# Lab notes: a minibinder against a plant NAC domain

A tyrosine sets the character of this site. It sits in a strand of the target with a lysine two positions along, so a binder meets an aromatic ring and a positive charge side by side. Nearby, a leucine-histidine-glycine loop adds a greasy patch.

The target is a NAC domain-containing protein from Nepetoideae; the chain used may be one domain of it. NAC proteins are plant transcription factors. Every structure here is a model, and whether a change helps or hurts binding is computed, with no measurement to confirm it.

Target sequence: MESQQELNLPFGYKFNPTSVELLEDYLIPKLKGEKLPSPYVMDLHVYDYEPPQLPFNVFKHARENESYFFTEDLRKNTVEESQIRTTPNGYWKVYKDDVPIHRGNEVIGFKTNLLFHDLHGNQTKFKMIEYRCRFPAITNTAKSYIVCRVKLMRG

Starting binder, 83 residues: MRRRRRRRERRIAALMAKAVESAPDKDSRVYRKMKRFLRKLQTEDLADEYMEARMKLLARQLSREGDEDPYRAVKRALKALRQ

The two are predicted to dock like this:
């Protein structure tokens, strides 16, 4: 039986939500302005930082060199689809776009996979997945959000 | 072998310098972003896709703010990049 007042995670547990869990338990509640089940998805605009500057290893139950962020979805205010998201000193480049996320037979969202490049166009080992809801009009907030999962490969 | 690339990059830098010079509000965020980008153009060997993405973002912000003279200069720089 789970205690609601003092939920302690078992030793060795790692935060590793499925895509469906990430959308339904984190992103959708965020868009509705509801309380979240845990702090493992941090509020941070990832595109303002180079990936090595992002907060990794903040939570003891987070996987090493992997972090999740709520980031404002600025694409809702543009008609052009971009394959590039710049940072001050580099850029994320899409290599797999608009992969549907299914719950049963229903598409509930999409994910996009990106690889970070430096200013000169050299590939790095930093990868990102952007997760977005299929139905962004359900938001109760003035801002629209996505979830960005960032990790260092081999790291 | 990078002589053609350097000539194109100098032209882009000149057009971006014109955008910075013509900016109506030198305290704005877009002015600061243009200055930082110009500095990078002058000091780094930037990937074409980075330059294009940055200039597109600057152009959108300049258009939103109604900054016509710098907007036109950035659009000319984009044209120069795309050939």
């Amino acid at each position: 039986m789970e205690s609601q007042q003092e939920l302690n995670l078992p030793f060795g547990y790692k935060f590793n939500p499925t895509s469906v869990e990430l959308l339904e338990d984190y992103l959708i509640p965020k868009l509705k302005g509801e309380k979240l089940p845990s702090p493992y998805v941090m509020d941070l605009h990832v595109y303002d930082y180079e990936p090595p500057q992002l907060p990794f290893n903040v939570f003891k139950h987070a996987r090493e060199n992997e972090s999740y962020f709520f980031t404002e979805d600025l694409r809702k205010n543009t008609v052009e689809e971009s394959q590039i998201r710049t940072t001050p000193n580099g850029y994320w480049k899409v290599y797999k776009d608009d992969v549907p996320i299914h719950r049963g037979n229903e598409v509930i969202g999409f994910k996009t996979n990106l690889l970070f490049h430096d200013l000169h166009g050299n590939q790095t080992k930093f990868k990102m997945i952007e997760y977005r809801c299929r139905f962004p009009a359900i938001t109760n907030t003035a801002k629209s959000y996505i979830v960005c999962r960032v990790k260092l490969m081999r790291g | 072998m990078r002589r053609r690339r350097r000539r194109r990059e100098r032209r882009i830098a000149a057009l971006m310098a014109k955008a910075v010079e013509s900016a109506p509000d030198k305290d704005s965020r877009v002015y600061r972003k243009m200055k930082r980008f110009l500095r990078k153009l002058q000091t780094e060997d930037l990937a074409d896709e980075y330059m294009e993405a940055r200039m597109k973002l600057l152009a959108r912000q300049l258009s939103r703010e109604g900054d016509e003279d710098p907007y036109r200069a950035v659009k000319r720089a984009l044209k120069a990049l795309r050939q």

The target's tyrosine is Tyr91, its lysine Lys93 and its loop Leu119 to Gly121. In the starting model, the binder's third helix supplies Glu49, Tyr50, Ala53, Arg54 and Arg60. Lys40, at the end of helix 2, and the loop residues Glu44 to Ala47 cover the target's Leu119 and His120.

## Leu46 to Ala, Tyr50 to Leu

Under this double mutant, interaction with the target is predicted to be strongly disfavoured, and the starting design stays the best design so far. Binder Leu46, in the loop, rests on target Leu119. Binder Tyr50, in helix 3, covers Thr86, Gly90, Tyr91 and Leu119, and its side chain hydrogen-bonds to the backbone of Pro88. The mutant's model gives no reliable placement. Both swaps remove bulk, and leucine also lacks tyrosine's ring and hydroxyl, which may be why; the two effects can't be separated.

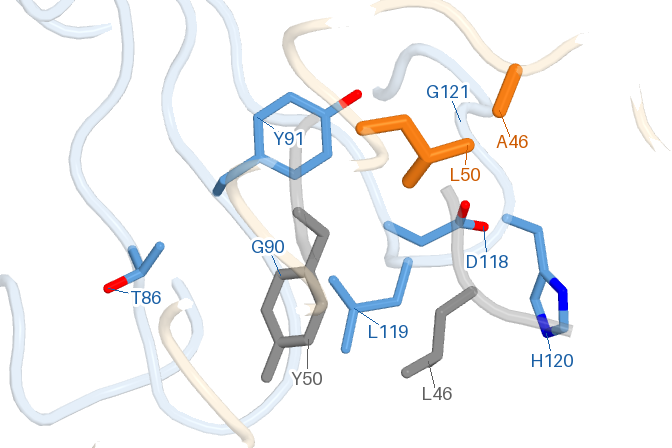
Leu46 to Ala and Tyr50 to Leu near target Thr86, Tyr91, Leu119 and His120, with the old side chains gray, the new ones orange and the target's residues blue. The close-ups each come from a single predicted structure, whose polar contacts are dashed; a bond that most other predictions lack is treated as absent in the text.

## Glu49 to Tyr, Arg54 to Lys

The binder bearing these two helix 3 swaps is expected to stick to the target far worse than the best design so far, which is kept. Binder Glu49 forms a salt bridge with target Lys93, hydrogen-bonds to Tyr91 and touches Ile84. Binder Arg54 hydrogen-bonds to Thr86. With the swaps, the binding pose can no longer be modelled with confidence. Tyrosine carries no negative charge to pair with Lys93, a likely part of the loss, though the lysine swap may contribute too.

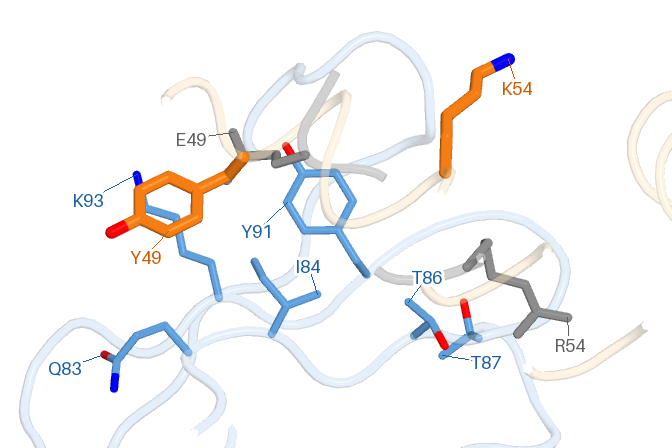
Glu49 to Tyr and Arg54 to Lys near target Ile84, Thr86, Tyr91 and Lys93.

## Ala47 to Val, Glu49 to Asp

Taken together, these swaps appear to disfavor binding strongly in the prediction, so nothing is carried forward. Binder Ala47, in the loop, lies against target Tyr91 and His120 while its backbone pairs with that of Leu119. Glu49 is the salt-bridge partner of Lys93. The model leaves the mutant's interface unresolved. Valine is bulkier than alanine, and aspartate keeps the charge on a shorter side chain; either change could upset a close fit.

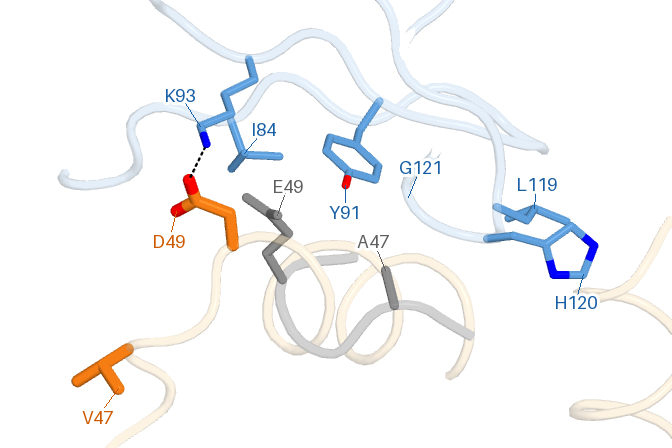
Ala47 to Val and Glu49 to Asp near target Ile84, Tyr91, Lys93, Leu119 and His120.

## Tyr50 to Phe, Met55 to Thr, Asp69 to Glu

Under this triple mutant, interaction with the target is predicted to be favoured, and it becomes the best design so far. On helix 3, Phe50 gives up the tyrosine's hydrogen bond to the Pro88 backbone but keeps Thr86, Gly90, Tyr91 and Leu119 and adds contact with Pro88 and Asn89. Binder Lys40 gains a hydrogen bond to Asn89. Position 55, in helix 3, and position 69, in helix 4, have no steady target contact before or after. The broader contact of a nonpolar ring probably outweighs the lost hydroxyl, though the swaps were not tested apart.

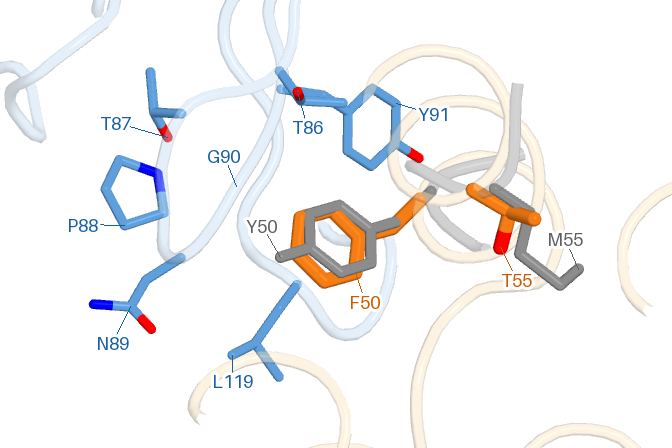
Tyr50 to Phe and Met55 to Thr near target Pro88, Asn89, Gly90, Tyr91 and Leu119.

## Ala47 to Leu, Arg54 to Thr, Arg60 to Tyr

The binder with these three swaps is modelled as sticking far worse than the best design so far, which remains in place. Ala47 sits against target His120 and Arg54 hydrogen-bonds to Thr86, while Arg60, further along helix 3, has only a light touch on Thr78. No trustworthy complex emerges for the mutant. Leucine is much larger than alanine, and threonine has neither arginine's charge nor its reach; which swap does the damage is unknown.

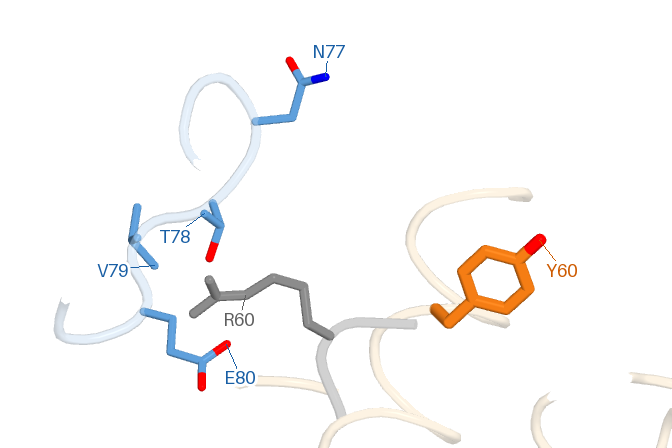
Arg60 to Tyr near target Asn77, Thr78, Val79 and Glu80, with the mutant laid onto the earlier design's pose.

## Glu44 to Lys, Arg60 to Asp

Taken as a pair, these swaps appear to favor binding in the prediction, and both are carried forward. In the loop, Glu44 only grazes target Leu119 and His120, whereas Lys44 settles against Leu119. On helix 3, Arg60 loses its slight touch on Thr78, and Asp60 finds no steady partner. The visible gain is at position 44, where lysine's long hydrocarbon stretch may suit a leucine, but the pair does not isolate it.

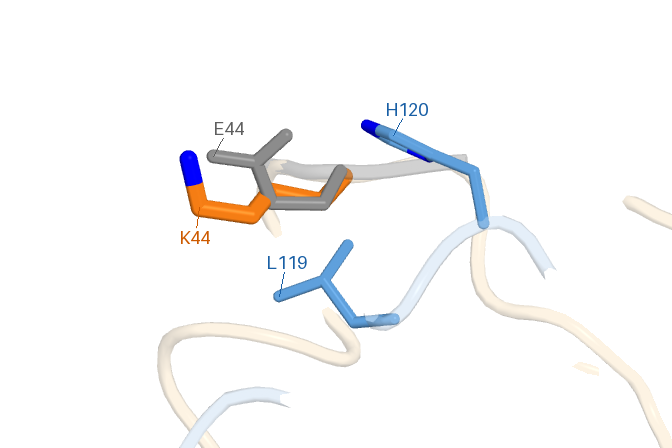
Glu44 to Lys near target Leu119 and His120.

## Arg29 to Thr, Lys40 to Arg, Leu46 to Gln

Under this triple mutant, interaction with the target is predicted to be strongly disfavoured, and the swaps are dropped. On helix 2, Thr29 loses the salt bridge Arg29 makes with target Asp48. Arg40 hydrogen-bonds to Asn89 and the Pro88 backbone but leaves Leu119. In the loop, Gln46 still touches Leu119, yet unchanged Lys44 loses that leucine and Phe50 loses Pro88. The added hydrogen bonds seem not to repay the lost charge pairing and nonpolar contact.

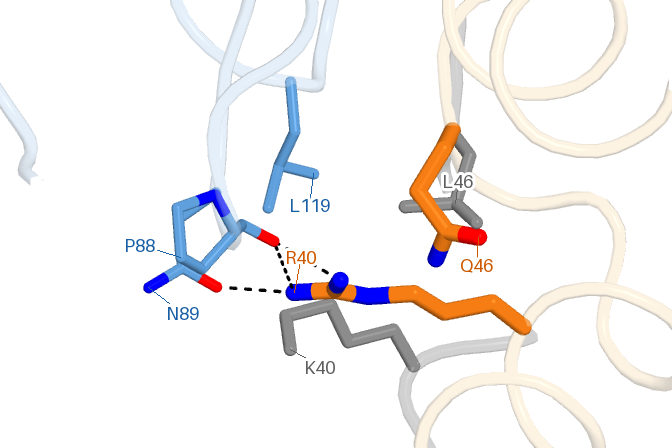
Lys40 to Arg and Leu46 to Gln near target Pro88, Asn89 and Leu119.

## Arg29 to Lys, Ala53 to Gly, Lys56 to Ile

The binder carrying these swaps is predicted to stick better than the best design so far, and takes its place. The Arg29 salt bridge to target Asp48 disappears here too. On helix 3, Gly53 touches Ile84 more lightly than Ala53 does, while Ile56 makes slight contacts with Thr78, Val79, Glu80 and Ser82, where Lys56 has none. Elsewhere, Ala47 regains Tyr91, Glu49 regains Ile84 and Asp60 hydrogen-bonds to Thr78, though Phe50 gives up Thr86. The gains may come from a small resettling of the binder; no single swap can claim them.

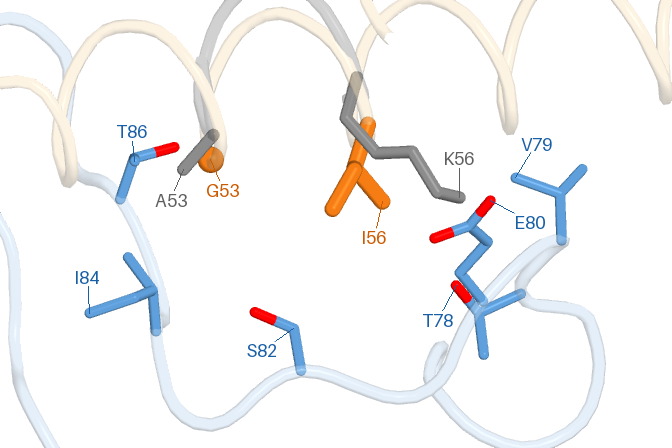
Ala53 to Gly and Lys56 to Ile near target Thr78, Val79, Glu80, Ser82 and Ile84.

## Ala59 to Ser, Tyr71 to Asn, Leu78 to Met

Taken together, these swaps appear to disfavor binding strongly in the prediction, leaving the best design so far unchanged. Ala59, in helix 3, and Tyr71, in helix 4, each lightly touch target Val79; Leu78, also in helix 4, grazes Glu80. The mutant's position on the target becomes uncertain. Such slight contacts don't explain so large a drop.

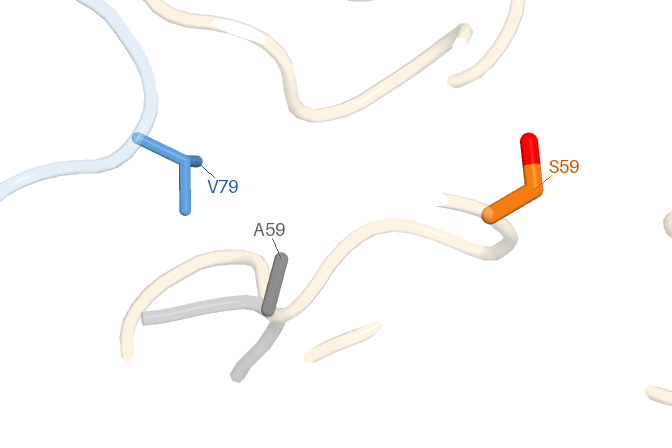
Ala59 to Ser near target Val79, with the mutant laid onto the earlier design's pose.

## Gln61 to Glu, Pro70 to Ala

Under this double mutant, interaction with the target is predicted to be essentially unaffected, and the best design so far stands. Position 61, in helix 3, and position 70, in helix 4, have no steady target contact in either version. That fits the flat result.

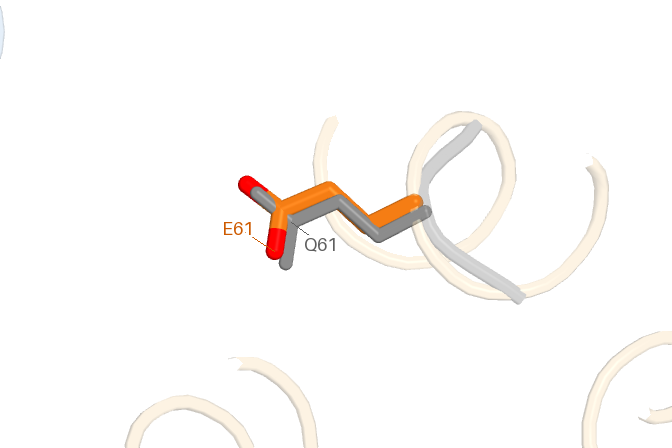
Gln61 to Glu, with no target residue close enough to be drawn.

## Lys33 to Leu, Glu49 to Asp, Leu57 to Arg

The binder bearing these swaps is expected to stick worse than the best design so far, which is retained. Here the binder takes up a different pose. Asp49 leaves target Ile84, Tyr91 and Lys93 for a salt bridge with Lys96 and contact with Val99. Leu33, in helix 2, gains Val79. Arg57, in helix 3, reaches the Thr78 backbone, Val79, Phe110 and Asp98, but lies near the like-charged Arg132. The new contacts apparently don't make up for those left behind.

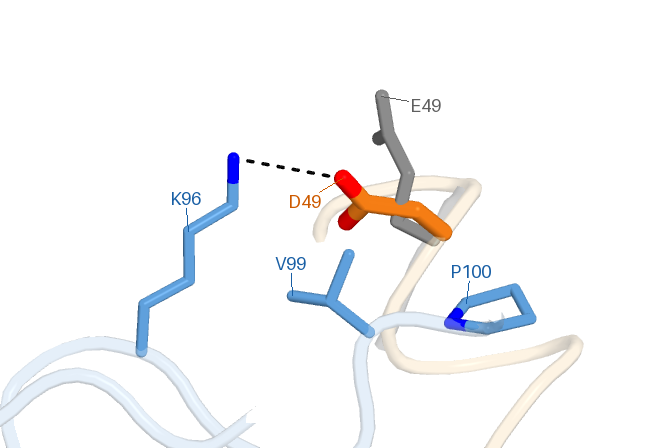
Glu49 to Asp near target Lys96, Val99 and Pro100, with the old binder laid onto the new pose.

## Ala47 to Leu, Glu49 to Val, Ser63 to Val

Taken together, these swaps appear to disfavor binding strongly in the prediction, and none is kept. Ala47 lies against target Tyr91 and His120, Glu49 pairs with Lys93, and Ser63, on helix 3, lightly touches Val79. The model cannot settle how the mutant would bind. Valine at 49 has no charge to offer Lys93, a plausible cause, with the larger residue at 47 another.

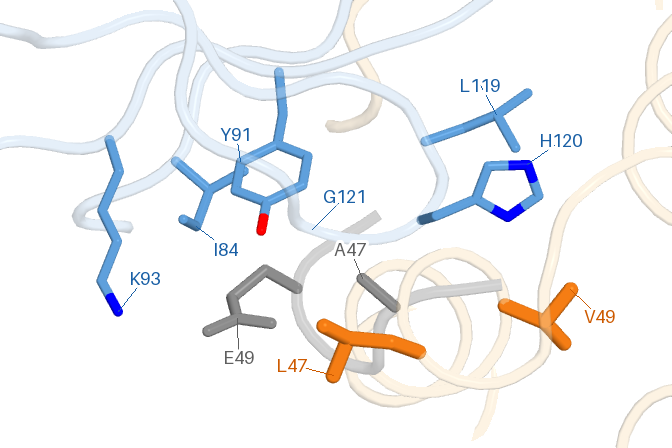
Ala47 to Leu and Glu49 to Val near target Ile84, Tyr91, Lys93, Leu119 and His120, with the mutant laid onto the earlier design's pose.

## Glu49 to Ala, Arg54 to Gln

Under this helix 3 mutant, interaction with the target is predicted to be strongly disfavoured, so the best design so far holds. Glu49 supplies the salt bridge to target Lys93; Arg54 hydrogen-bonds to Thr86 and to the backbone of Thr87. Confidence in the modelled interface collapses with both replaced. Each swap removes a charge, which probably matters most at 49, where the partner is charged.

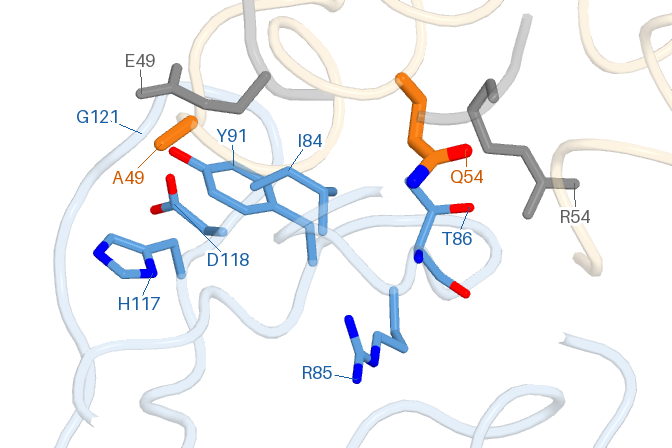
Glu49 to Ala and Arg54 to Gln near target Ile84, Thr86 and Tyr91, with the mutant laid onto the earlier design's pose.

## Lys44 to Ser, Phe50 to Lys, Ile56 to Arg

The binder with these swaps is modelled as sticking far worse than the best design so far, which is unchanged. Lys44 rests on target Leu119, Phe50 covers Pro88, Asn89, Gly90, Tyr91 and Leu119, and Ile56 brushes the stretch from Thr78 to Ser82. The mutant has no dependable pose. Putting a charged lysine in place of the phenylalanine ring is a likely contributor, though all three positions change at once.

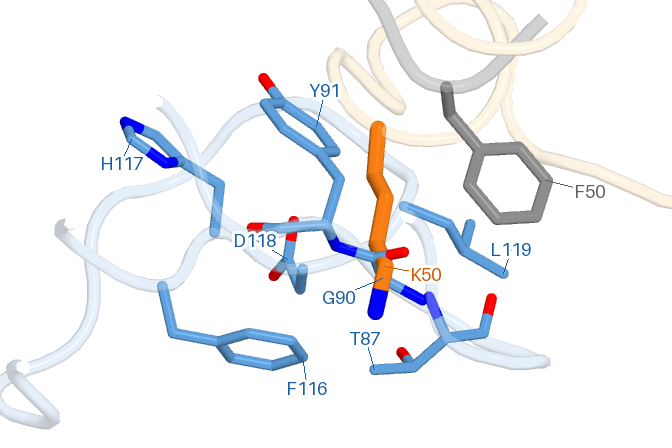
Phe50 to Lys near target Gly90, Tyr91 and Leu119, with the mutant laid onto the earlier design's pose.

## Asp45 to Gly, Asp60 to Glu, Arg82 to Glu

Taken together, these swaps appear to disfavor binding strongly in the prediction, and the best design so far is kept. In the loop, Asp45 hydrogen-bonds to target His120 through its backbone. On helix 3, Asp60 hydrogen-bonds to Thr78 and the Val79 backbone. On helix 4, Arg82 forms a salt bridge with Glu80. The mutant's complex can't be modelled reliably. Glutamate at 82 would set like charges against each other, one probable fault among three changes.

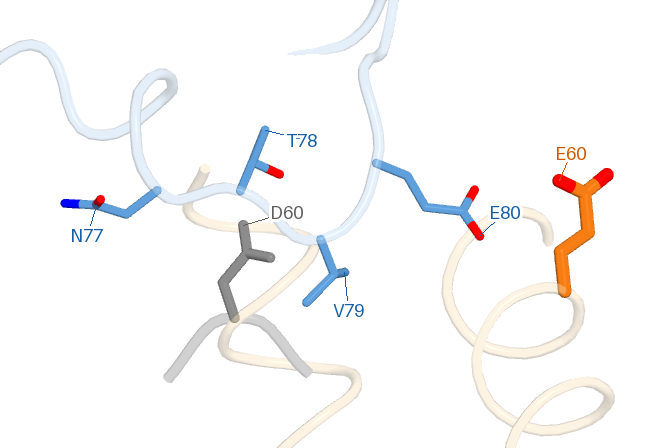
Asp60 to Glu near target Asn77, Thr78, Val79 and Glu80, with the mutant laid onto the earlier design's pose.

## Lys40 to Glu, Ala47 to Val, Glu49 to Asp

Under this triple mutant, interaction with the target is predicted to be strongly disfavoured, and its swaps go no further. Lys40 touches target Leu119, Ala47 meets Tyr91 and His120, and Glu49 holds Lys93. Once more the pose is lost. The swaps at 47 and 49 also fail as a pair in the starting design, so they may be enough here, leaving the effect of Glu40 unknown.

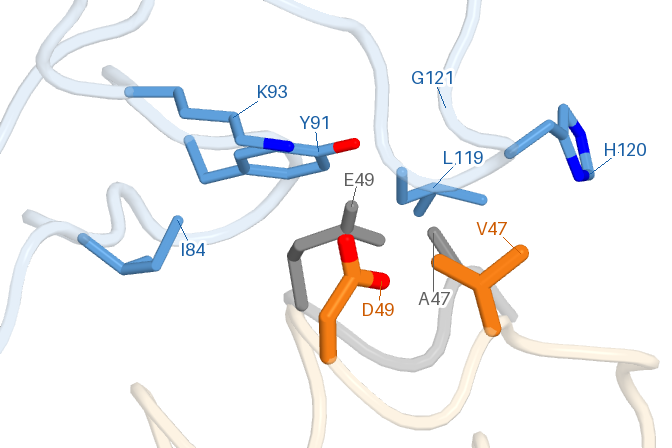
Ala47 to Val and Glu49 to Asp near target Ile84, Tyr91, Lys93, Leu119 and His120, with the mutant laid onto the earlier design's pose.

## The best design overall

The best design overall is the mutant that brought in Lys29, Gly53 and Ile56, on top of Phe50, Thr55, Glu69, Lys44 and Asp60. It is predicted to bind far better than the starting design.

Final binder: MRRRRRRRERRIAALMAKAVESAPDKDSKVYRKMKRFLRKLQTKDLADEFMEGRTILLADQLSREGDEEPYRAVKRALKALRQ

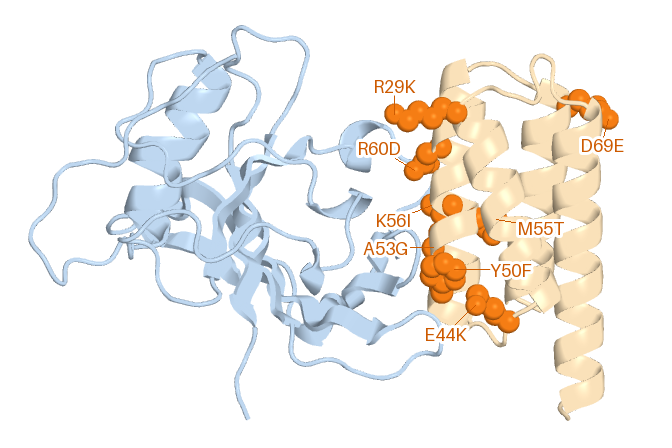
The whole final complex, target pale blue and binder pale orange, with the side chains that differ from the start as orange spheres.

## What this target wants from a binder

The predictions favor an aromatic, nonpolar side chain at binder position 50, over target Pro88 to Tyr91 and Leu119. Phenylalanine arrives in a winning mutant; leucine and lysine appear only in losing ones. Beside it, position 49 favors glutamate, facing Lys93 and Tyr91. Aspartate, alanine, valine and tyrosine all lose there, so charge alone seems insufficient, though every test included other swaps.

Position 47 favors small alanine near Tyr91 and His120, since mutants with valine or leucine fail each time. Position 54 favors arginine for Thr86 and the Thr87 backbone; lysine, threonine and glutamine all sit in failed mutants. Around Leu119, lysine at 40 and 44 and leucine at 46 serve in the final model, with the evidence for each still tangled with other swaps.

At the far end, aspartate at 60 meets Thr78 and Val79, isoleucine at 56 adds light contact, and arginine at 82 pairs with Glu80. What the predictions advise against is bulk at 47, loss of the glutamate at 49, a charge at 50 and a negative residue at 82, the last two resting on one combined mutant each. Positions 61 and 70, away from the target, tolerate the changes tried.